Side-chain changes in a minibinder against fungal small nuclear ribonucleoprotein G

The starting design is a 92-residue minibinder that the modelling cannot place on its target with any confidence. That target is fungal small nuclear ribonucleoprotein G, one of the Sm proteins of the spliceosome. Every structure and binding outcome here is computed, and none has been measured in an experiment.

Target sequence: MAPAQPELKKYLDKRLFVQLNGSRKVIGVLRGYDVFLNIVLDDAVEEKDGGEKVKLGMVTIRGNSVVMMEALERIGGDERGGQRG

Starting binder sequence: SELIELEIIIPAKDEFILPIPDKKGRLYQIRIQIGEDGFSENDLKLILKLHRRNFPWLSFDLLSYSEKDGVQEAVFEIKGENYKARVRIRKQ

Structure prediction before any mutation:
Amino acid sequence: MAPAQPELKKYLDKRLFVQLNGSRKVIGVLRGYDVFLNIVLDDAVEEKDGGEKVKLGMVTIRGNSVVMMEALERIGGDERGGQRG
Amino acid sequence: SELIELEIIIPAKDEFILPIPDKKGRLYQIRIQIGEDGFSENDLKLILKLHRRNFPWLSFDLLSYSEKDGVQEAVFEIKGENYKARVRIRKQ
């Protein structure tokens, strides 16, 4: 069945920051993932140390190269999070 | 059907470009980053399986894999209804 994994499903079609081994940074839109954290990013851009950005297009990144992932878009956008009665 | 043969030499960035046809036969270019250690046979199987999930109208089959003297070479096949490509990649 569905294996235990990070909550990547909620980030489908959202922009992610992905940090890779070797201090590499890639930003792109999540288009797919698997249980090993292999991911597909679309419209991906790699950010170099000096701020230079290199377009990667659609890129598949091996899960063993992923150090961390973080959403760059708010899901929902409500800072208060509640409703008044 | 047409067999397309591609040979890819992995550059210093340790990645390669995989051409994937869309449903109209136009080739997407998918960048696959593999790392400085290269790719094992199992790594390729996982990566190809992931592309099957993103391109369900295609099949991806690893045909051969070898590693000699630090040179890794693999051949895989991408097939769809009107598309057949054999892709050879080599990391030196």
């Amino acid at each position: 069945m569905a294996p235990a994994q990070p909550e990547l499903k909620k980030y489908l079609d959202k922009r992610l920051f992905v940090q890779l081994n070797g201090s590499r940074k890639v930003i792109g839109v999540l288009r797919g993932y698997d249980v090993f954290l292999n991911i597909v990013l679309d419209d991906a851009v790699e950010e170099k140390d000096g701020g230079e950005k290199v377009k990667l297009g659609m890129v598949t990144i091996r899960g063993n190269s992923v150090v961390m992932m973080e959403a760059l878009e708010r899901i929902g956008g409500d800072e208060r999070g509640g409703q008044r009665g | 059907s047409e067999l397309i043969e591609l040979e890819i030499i992995i550059p210093a960035k340790d990645e390669f470009i995989l051409p994937i046809p869309d449903k109209k036969g136009r080739l997407y270019q998918i960048r696959i980053q593999i790392g400085e250690d290269g790719f094992s046979e199992n790594d390729l199987k996982l990566i190809l399986k992931l592309h099957r999930r993103n391109f369900p109208w295609l099949s991806f089959d690893l045909l051969s894999y070898s590693e000699k003297d630090g040179v890794q070479e693999a051949v895989f096949e991408i097939k769809g209804e009107n598309y057949k490509a054999r892709v050879r990649i080599r990391k030196q």

Each design is made from the best one so far, called the incumbent, and compared with it. Changes are always in the binder, and target residues are identified as such.

1. Does I30L make the binder stick better to the target? Prediction: No, it makes binding worse. Position 30 lies in the binder's third strand, and leucine moves the side chain's branch point one carbon away from the backbone. Neither version settles into a reliable pose, so contacts cannot explain the drop. The starting design remains the incumbent.

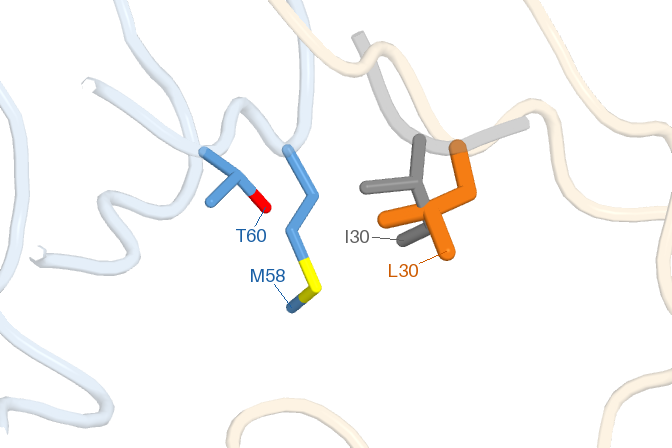
The I30L change beside target M58 and T60, with the old side chain in gray, the new one in orange and target residues in blue. These views use one predicted model apiece and draw its polar contacts as dashes; some don't hold up in repeat predictions, and the text doesn't count them.

2. Does L63I strengthen the binder's hold on the target? Prediction: No, binding stays roughly where it was. The new isoleucine, in the fourth strand, makes no consistent contact with the target, which may be why exchanging one nonpolar side chain for another matters so little. The change is not kept.

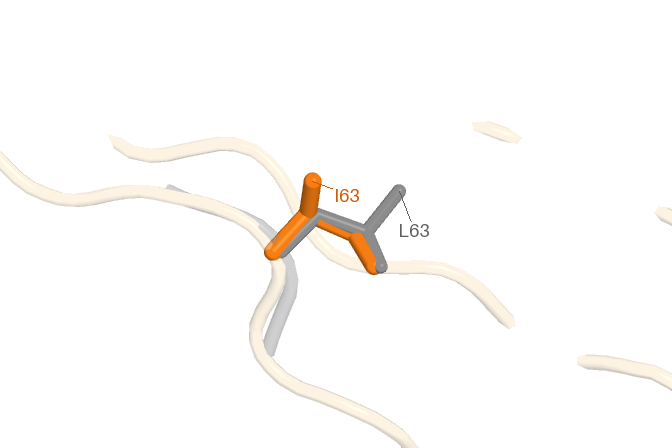
The L63I change, with the old binder laid onto the new pose and no target residue near enough to draw.

3. After I32V+E81K, does binding go down? Prediction: Yes, it goes down. The first change shortens a nonpolar side chain in the third strand, and the second reverses a charge in a loop. With no dependable placement before or after, this design cannot show which is responsible. The pair is dropped.

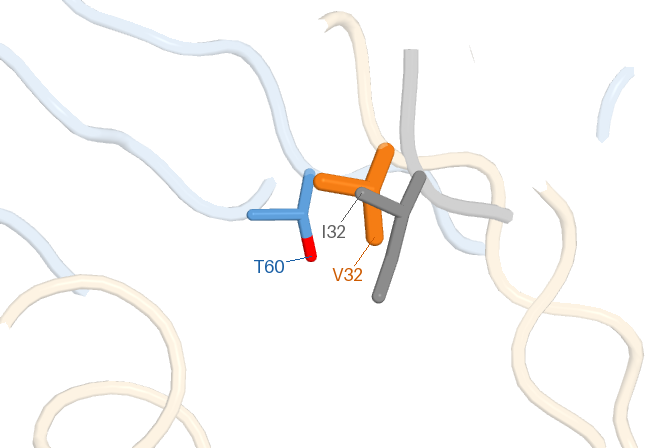
The I32V change beside target T60.

4. Following I32Q+Q33Y, how does the binder compare with the incumbent? Prediction: It binds worse. These neighbours in the third strand trade a nonpolar side chain for an amide, and an amide for a large aromatic ring. The binder's placement is still uncertain and the two effects cannot be separated, so the starting design stays without a structural explanation for the loss.

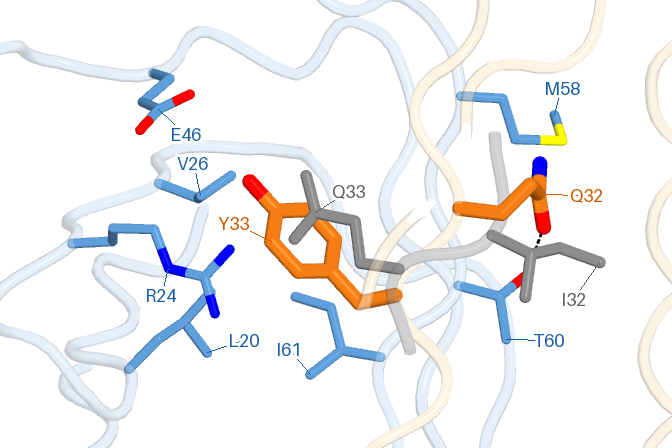
The I32Q+Q33Y changes among target L20, R24, V26, E46, M58, T60 and I61.

5. Does I32V alone help the binder stick to the target? Prediction: No, binding worsens. Valine keeps the branching of isoleucine but is a carbon smaller. There are no trustworthy contacts to compare, although the results for valine here and glutamine in design 4 are both consistent with a need for nonpolar bulk at this position. I32 stays.

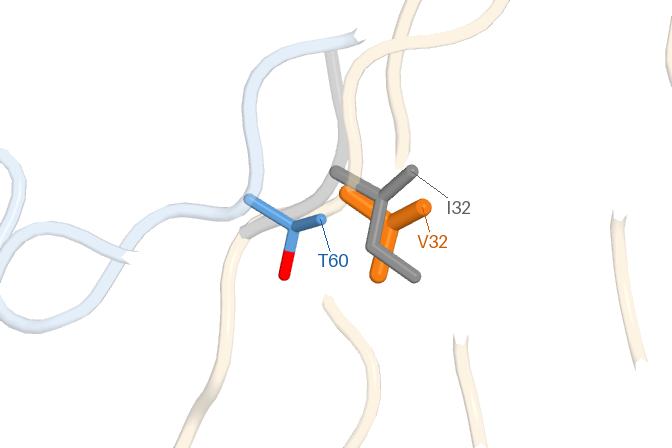
The I32V change, shown with target T60.

6. Does I30L+E81K strengthen the hold on the target? Prediction: Yes, it strengthens binding. The binder now takes a definite pose, with L30 in its third strand resting against target M58 and V59, a pairing that suits a nonpolar side chain. K81, in its loop, has no lasting contact with the target. It is tempting to credit leucine, but I30L alone does worse in design 1, and E81K has not been tested alone. The gain belongs to the pair, and the contacts do not explain what lysine adds. Both changes pass into the new incumbent.

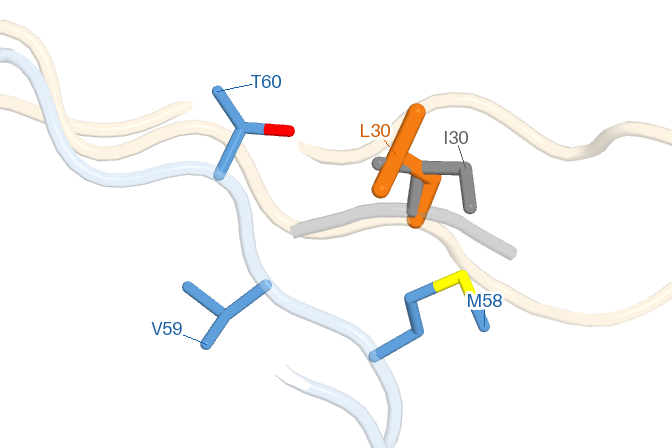
The I30L change beside target M58, V59 and T60.

7. After I32V+L50V, does binding fall? Prediction: Yes, it falls sharply. In the incumbent, I32 lies against target T60, while L50, in the first helix, nestles among target G32, Y33, N38, I39 and V40. With both shortened to valine, the binder loses its defined pose. The smaller side chains probably leave these surfaces poorly filled, but I32V is already unfavorable in design 5, so the share due to L50V is unknown. Neither is kept.

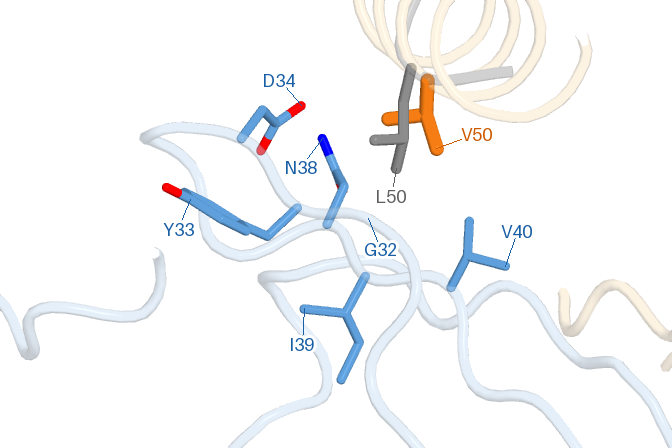
The L50V change, laid onto the earlier design's pose, with target G32, Y33, D34, N38, I39 and V40.

8. Following Y28F+I34A, how does the binder compare with the incumbent? Prediction: It binds far worse. Before the changes, Y28 in the third strand touches target M58, and the loop residue I34 both lies against target R62 and makes a backbone hydrogen bond to it. Afterwards no reliable pose remains. Alanine retains the backbone but removes bulk that may hold the loop in place, and the loss of tyrosine's hydroxyl could also contribute. The incumbent stands.

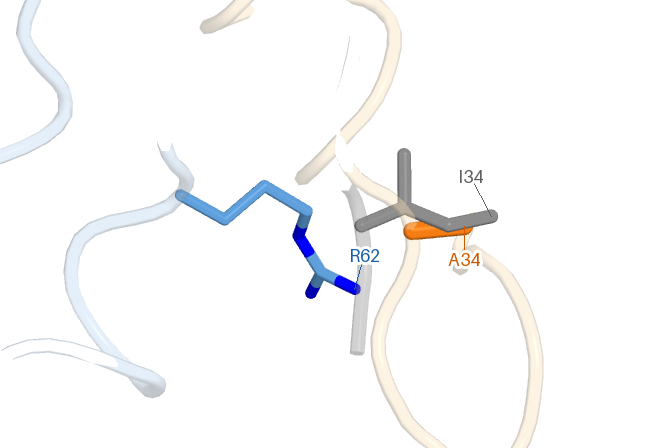
The I34A change, laid onto the earlier design's pose, beside target R62.

9. Does Q33L make the binder stick better? Prediction: Yes, it improves binding greatly. Q33, in the third strand, touches target V59 and forms backbone-to-backbone hydrogen bonds with target T60 and R62. Leucine preserves all of this and also reaches target R24 and I61, while binder E15 gains a salt bridge to target R24. A likely reason for the gain is that valine, isoleucine and the hydrocarbon stem of arginine make better partners for leucine than for a polar amide. Q33L is carried forward.

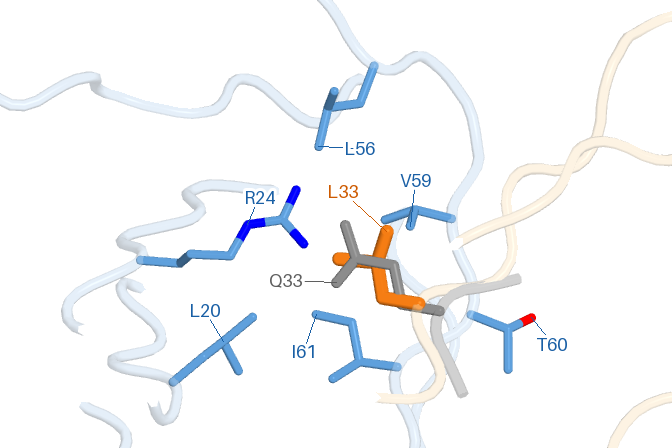
The Q33L change among target L20, R24, L56, V59, T60 and I61.

10. Does L30W tighten the binder's hold? Prediction: No, binding gets much weaker. L30 fits against target M58 and V59, whereas the tryptophan version cannot be placed with confidence. Its large, rigid ring system may be too bulky where the binder's strand runs so close to the target's. A nonpolar site does not necessarily reward a bigger side chain. L30 stays.

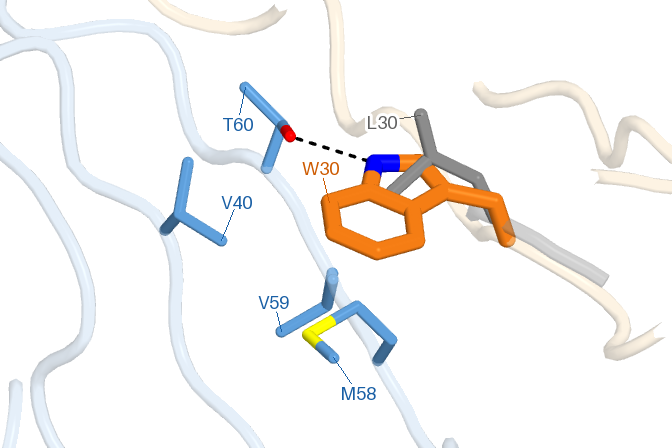
The L30W change beside target V40, M58, V59 and T60.

11. After L30I+L63E, does binding go down? Prediction: Yes, it goes down. Isoleucine at position 30 still meets target M58 but no longer reaches target V59, and binder L33 loses touch with that valine too. Position 63 has no steady partner on the target as either leucine or glutamate. The thinner packing points toward L30I, although a new charge in the fourth strand might also disturb the binder's own fold. Both changes are discarded.

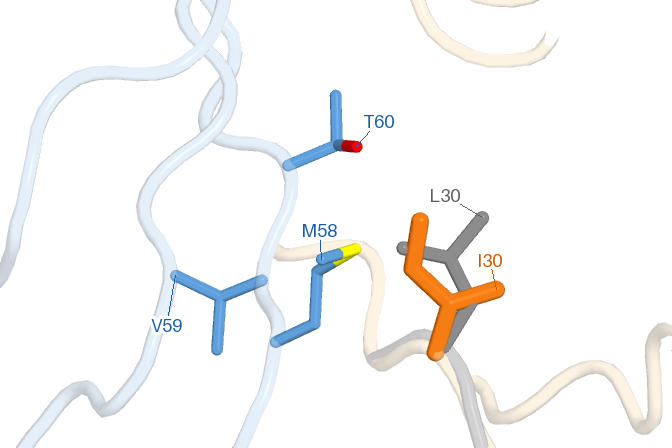
The L30I change beside target M58, V59 and T60.

12. Following N54D, how does the binder compare with the incumbent? Prediction: It binds far worse. N54, in the first helix, sits against target V40, and with aspartate there the pose becomes uncertain. The two side chains are almost the same size, so charge is the likely cause. A carboxylate is costly to strip of water, and a valine neighbour offers nothing in return. The change is not kept.

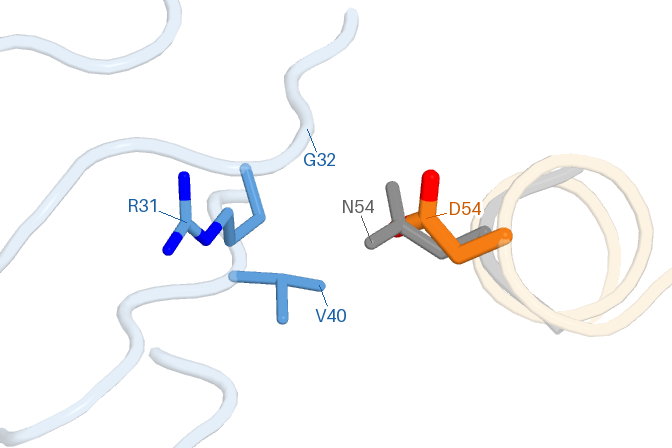
The N54D change, laid onto the earlier design's pose, with target R31, G32 and V40.

13. Does L46I+I47N help the binder stick? Prediction: No, it makes binding much worse. In the incumbent's first helix, L46 leans on target F36 and I47 on target R62, but the variant finds no dependable placement. Isoleucine alters the shape presented to the aromatic ring, asparagine replaces a nonpolar surface with a polar one, and each favors a helix less than the residue it replaces. Any of these effects could contribute. The incumbent is unchanged.

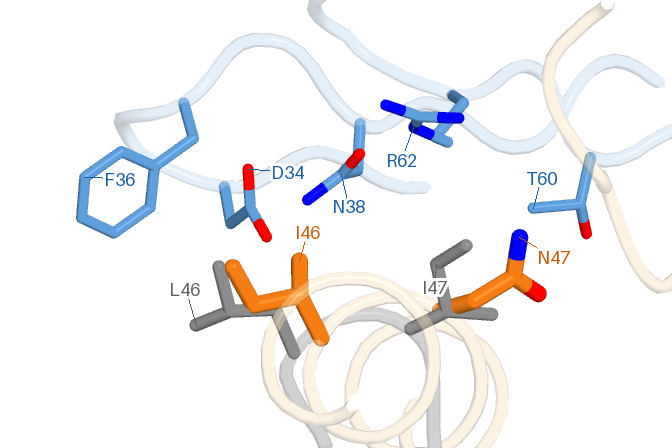
The L46I+I47N changes, laid onto the earlier design's pose, with target D34, F36, N38, T60 and R62.

14. Does I34V+D37L strengthen the hold on the target? Prediction: No, binding gets far weaker. Both loop positions engage target R62 in the incumbent. Valine at 34 retains the backbone hydrogen bond but loses the packing, while leucine at 37 gives up aspartate's salt bridge and only grazes target R62 and N64. The binder shifts, and its L33 parts from target V59. This suggests that the arginine is best met by both nonpolar cover and an opposite charge, though neither change is tested alone. Both are dropped.

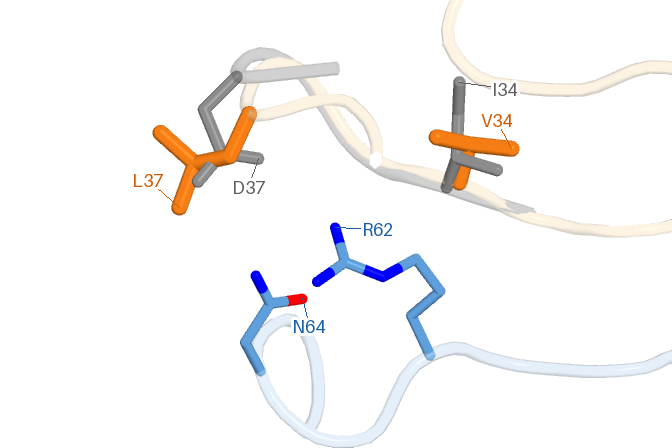
The I34V+D37L changes beside target R62 and N64.

15. After L33A, does binding decline? Prediction: Yes, it declines steeply. L33 contacts target R24, V59 and I61, and its backbone pairs with target T60 and R62. Alanine could in principle make the same hydrogen bonds, yet the binder no longer holds a clear pose. Taken with design 9, this suggests that the position needs reach as well as nonpolar character: glutamine has the first, alanine the second and leucine both. L33 stays.

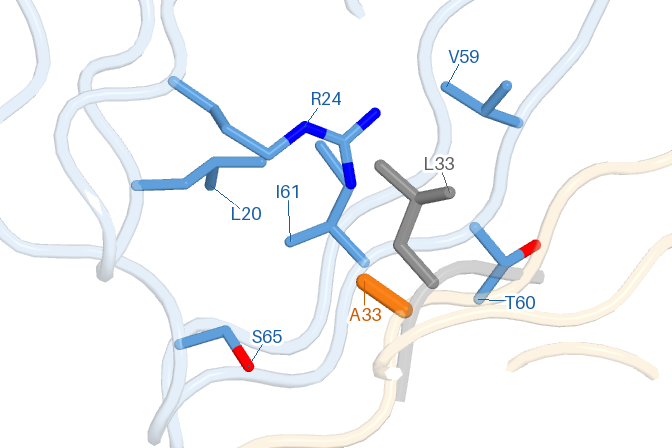
The L33A change among target L20, R24, V59, T60, I61 and S65.

16. Following N54V, how does the binder compare with the incumbent? Prediction: It binds far better. Valine maintains the helix's contact with target V40 and adds packing against target R31. Binder I47 loses its contact with target R62, apparently at an affordable cost. At position 54, nonpolar valine outranks neutral asparagine, which outranks charged aspartate. The site therefore seems to favor hydrophobic packing, even with an arginine close by. N54V is kept.

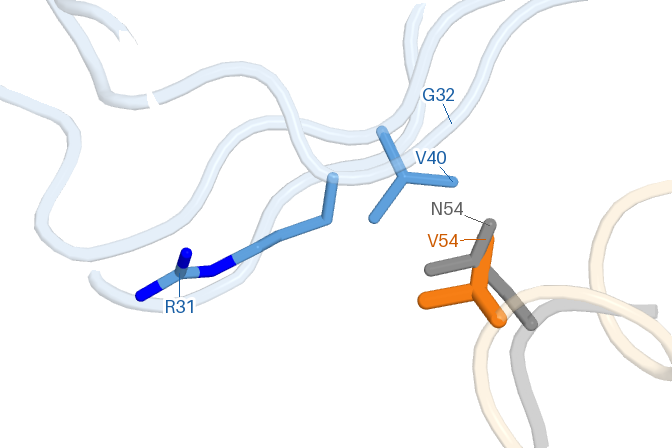
The N54V change beside target R31, G32 and V40.

The best design overall is design 16, which carries I30L+Q33L+N54V+E81K. It has a confidently modelled interface and is predicted to bind far better than the starting design.

Final binder sequence: SELIELEIIIPAKDEFILPIPDKKGRLYQLRILIGEDGFSENDLKLILKLHRRVFPWLSFDLLSYSEKDGVQEAVFEIKGKNYKARVRIRKQ

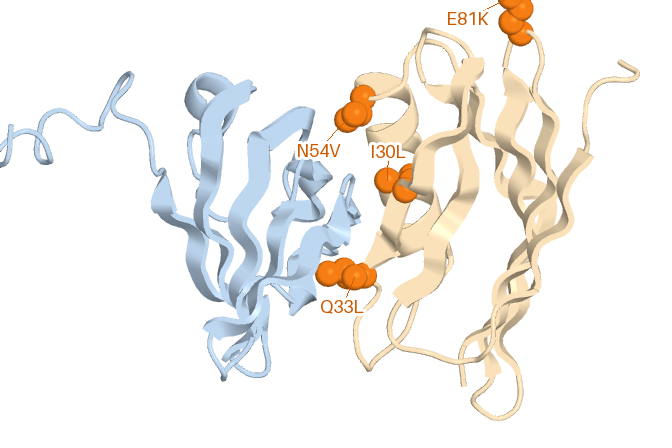
The whole final complex, with the target in pale blue, the binder in pale orange and the side chains that differ from the start as orange spheres.

The predictions favor a binder that lays a strand alongside target M58 to R62. In the final model, the backbone of binder R31 pairs with target M58 and T60, and that of binder L33 with target T60 and R62. Side chains cover this seam: binder Y28, L30 and F55 meet target M58, binder R31 meets target L56 and V59, binder I32 meets target T60, and binder L33 meets target V59 and I61. The favored choices are leucine at 33, isoleucine at 32 and leucine at 30, the last only in company with K81, whose role is unexplained.

They also favor a nonpolar helix face, with binder L46 on target F36, binder I47 on target N38 and T60, binder L50 in the patch around target Y33 and I39, and binder V54 on target R31 and V40. Polar contacts complete the modelled interface. Binder D37 and D43 form salt bridges with target R62, which is also held by the backbones of binder I34 and G38. Binder H51 hydrogen bonds to target T60, and binder R53 to the backbone of target Y33.

The predictions argue most directly against tryptophan at binder position 30, valine at 32, alanine at 33 and aspartate at 54. On the less specific evidence of paired changes, they also discourage trimming binder I34 or L50, altering L46 and I47 together, and removing the charge of D37. Overall, they favor medium-sized nonpolar side chains along the strand and helix, with acidic partners placed around target R62.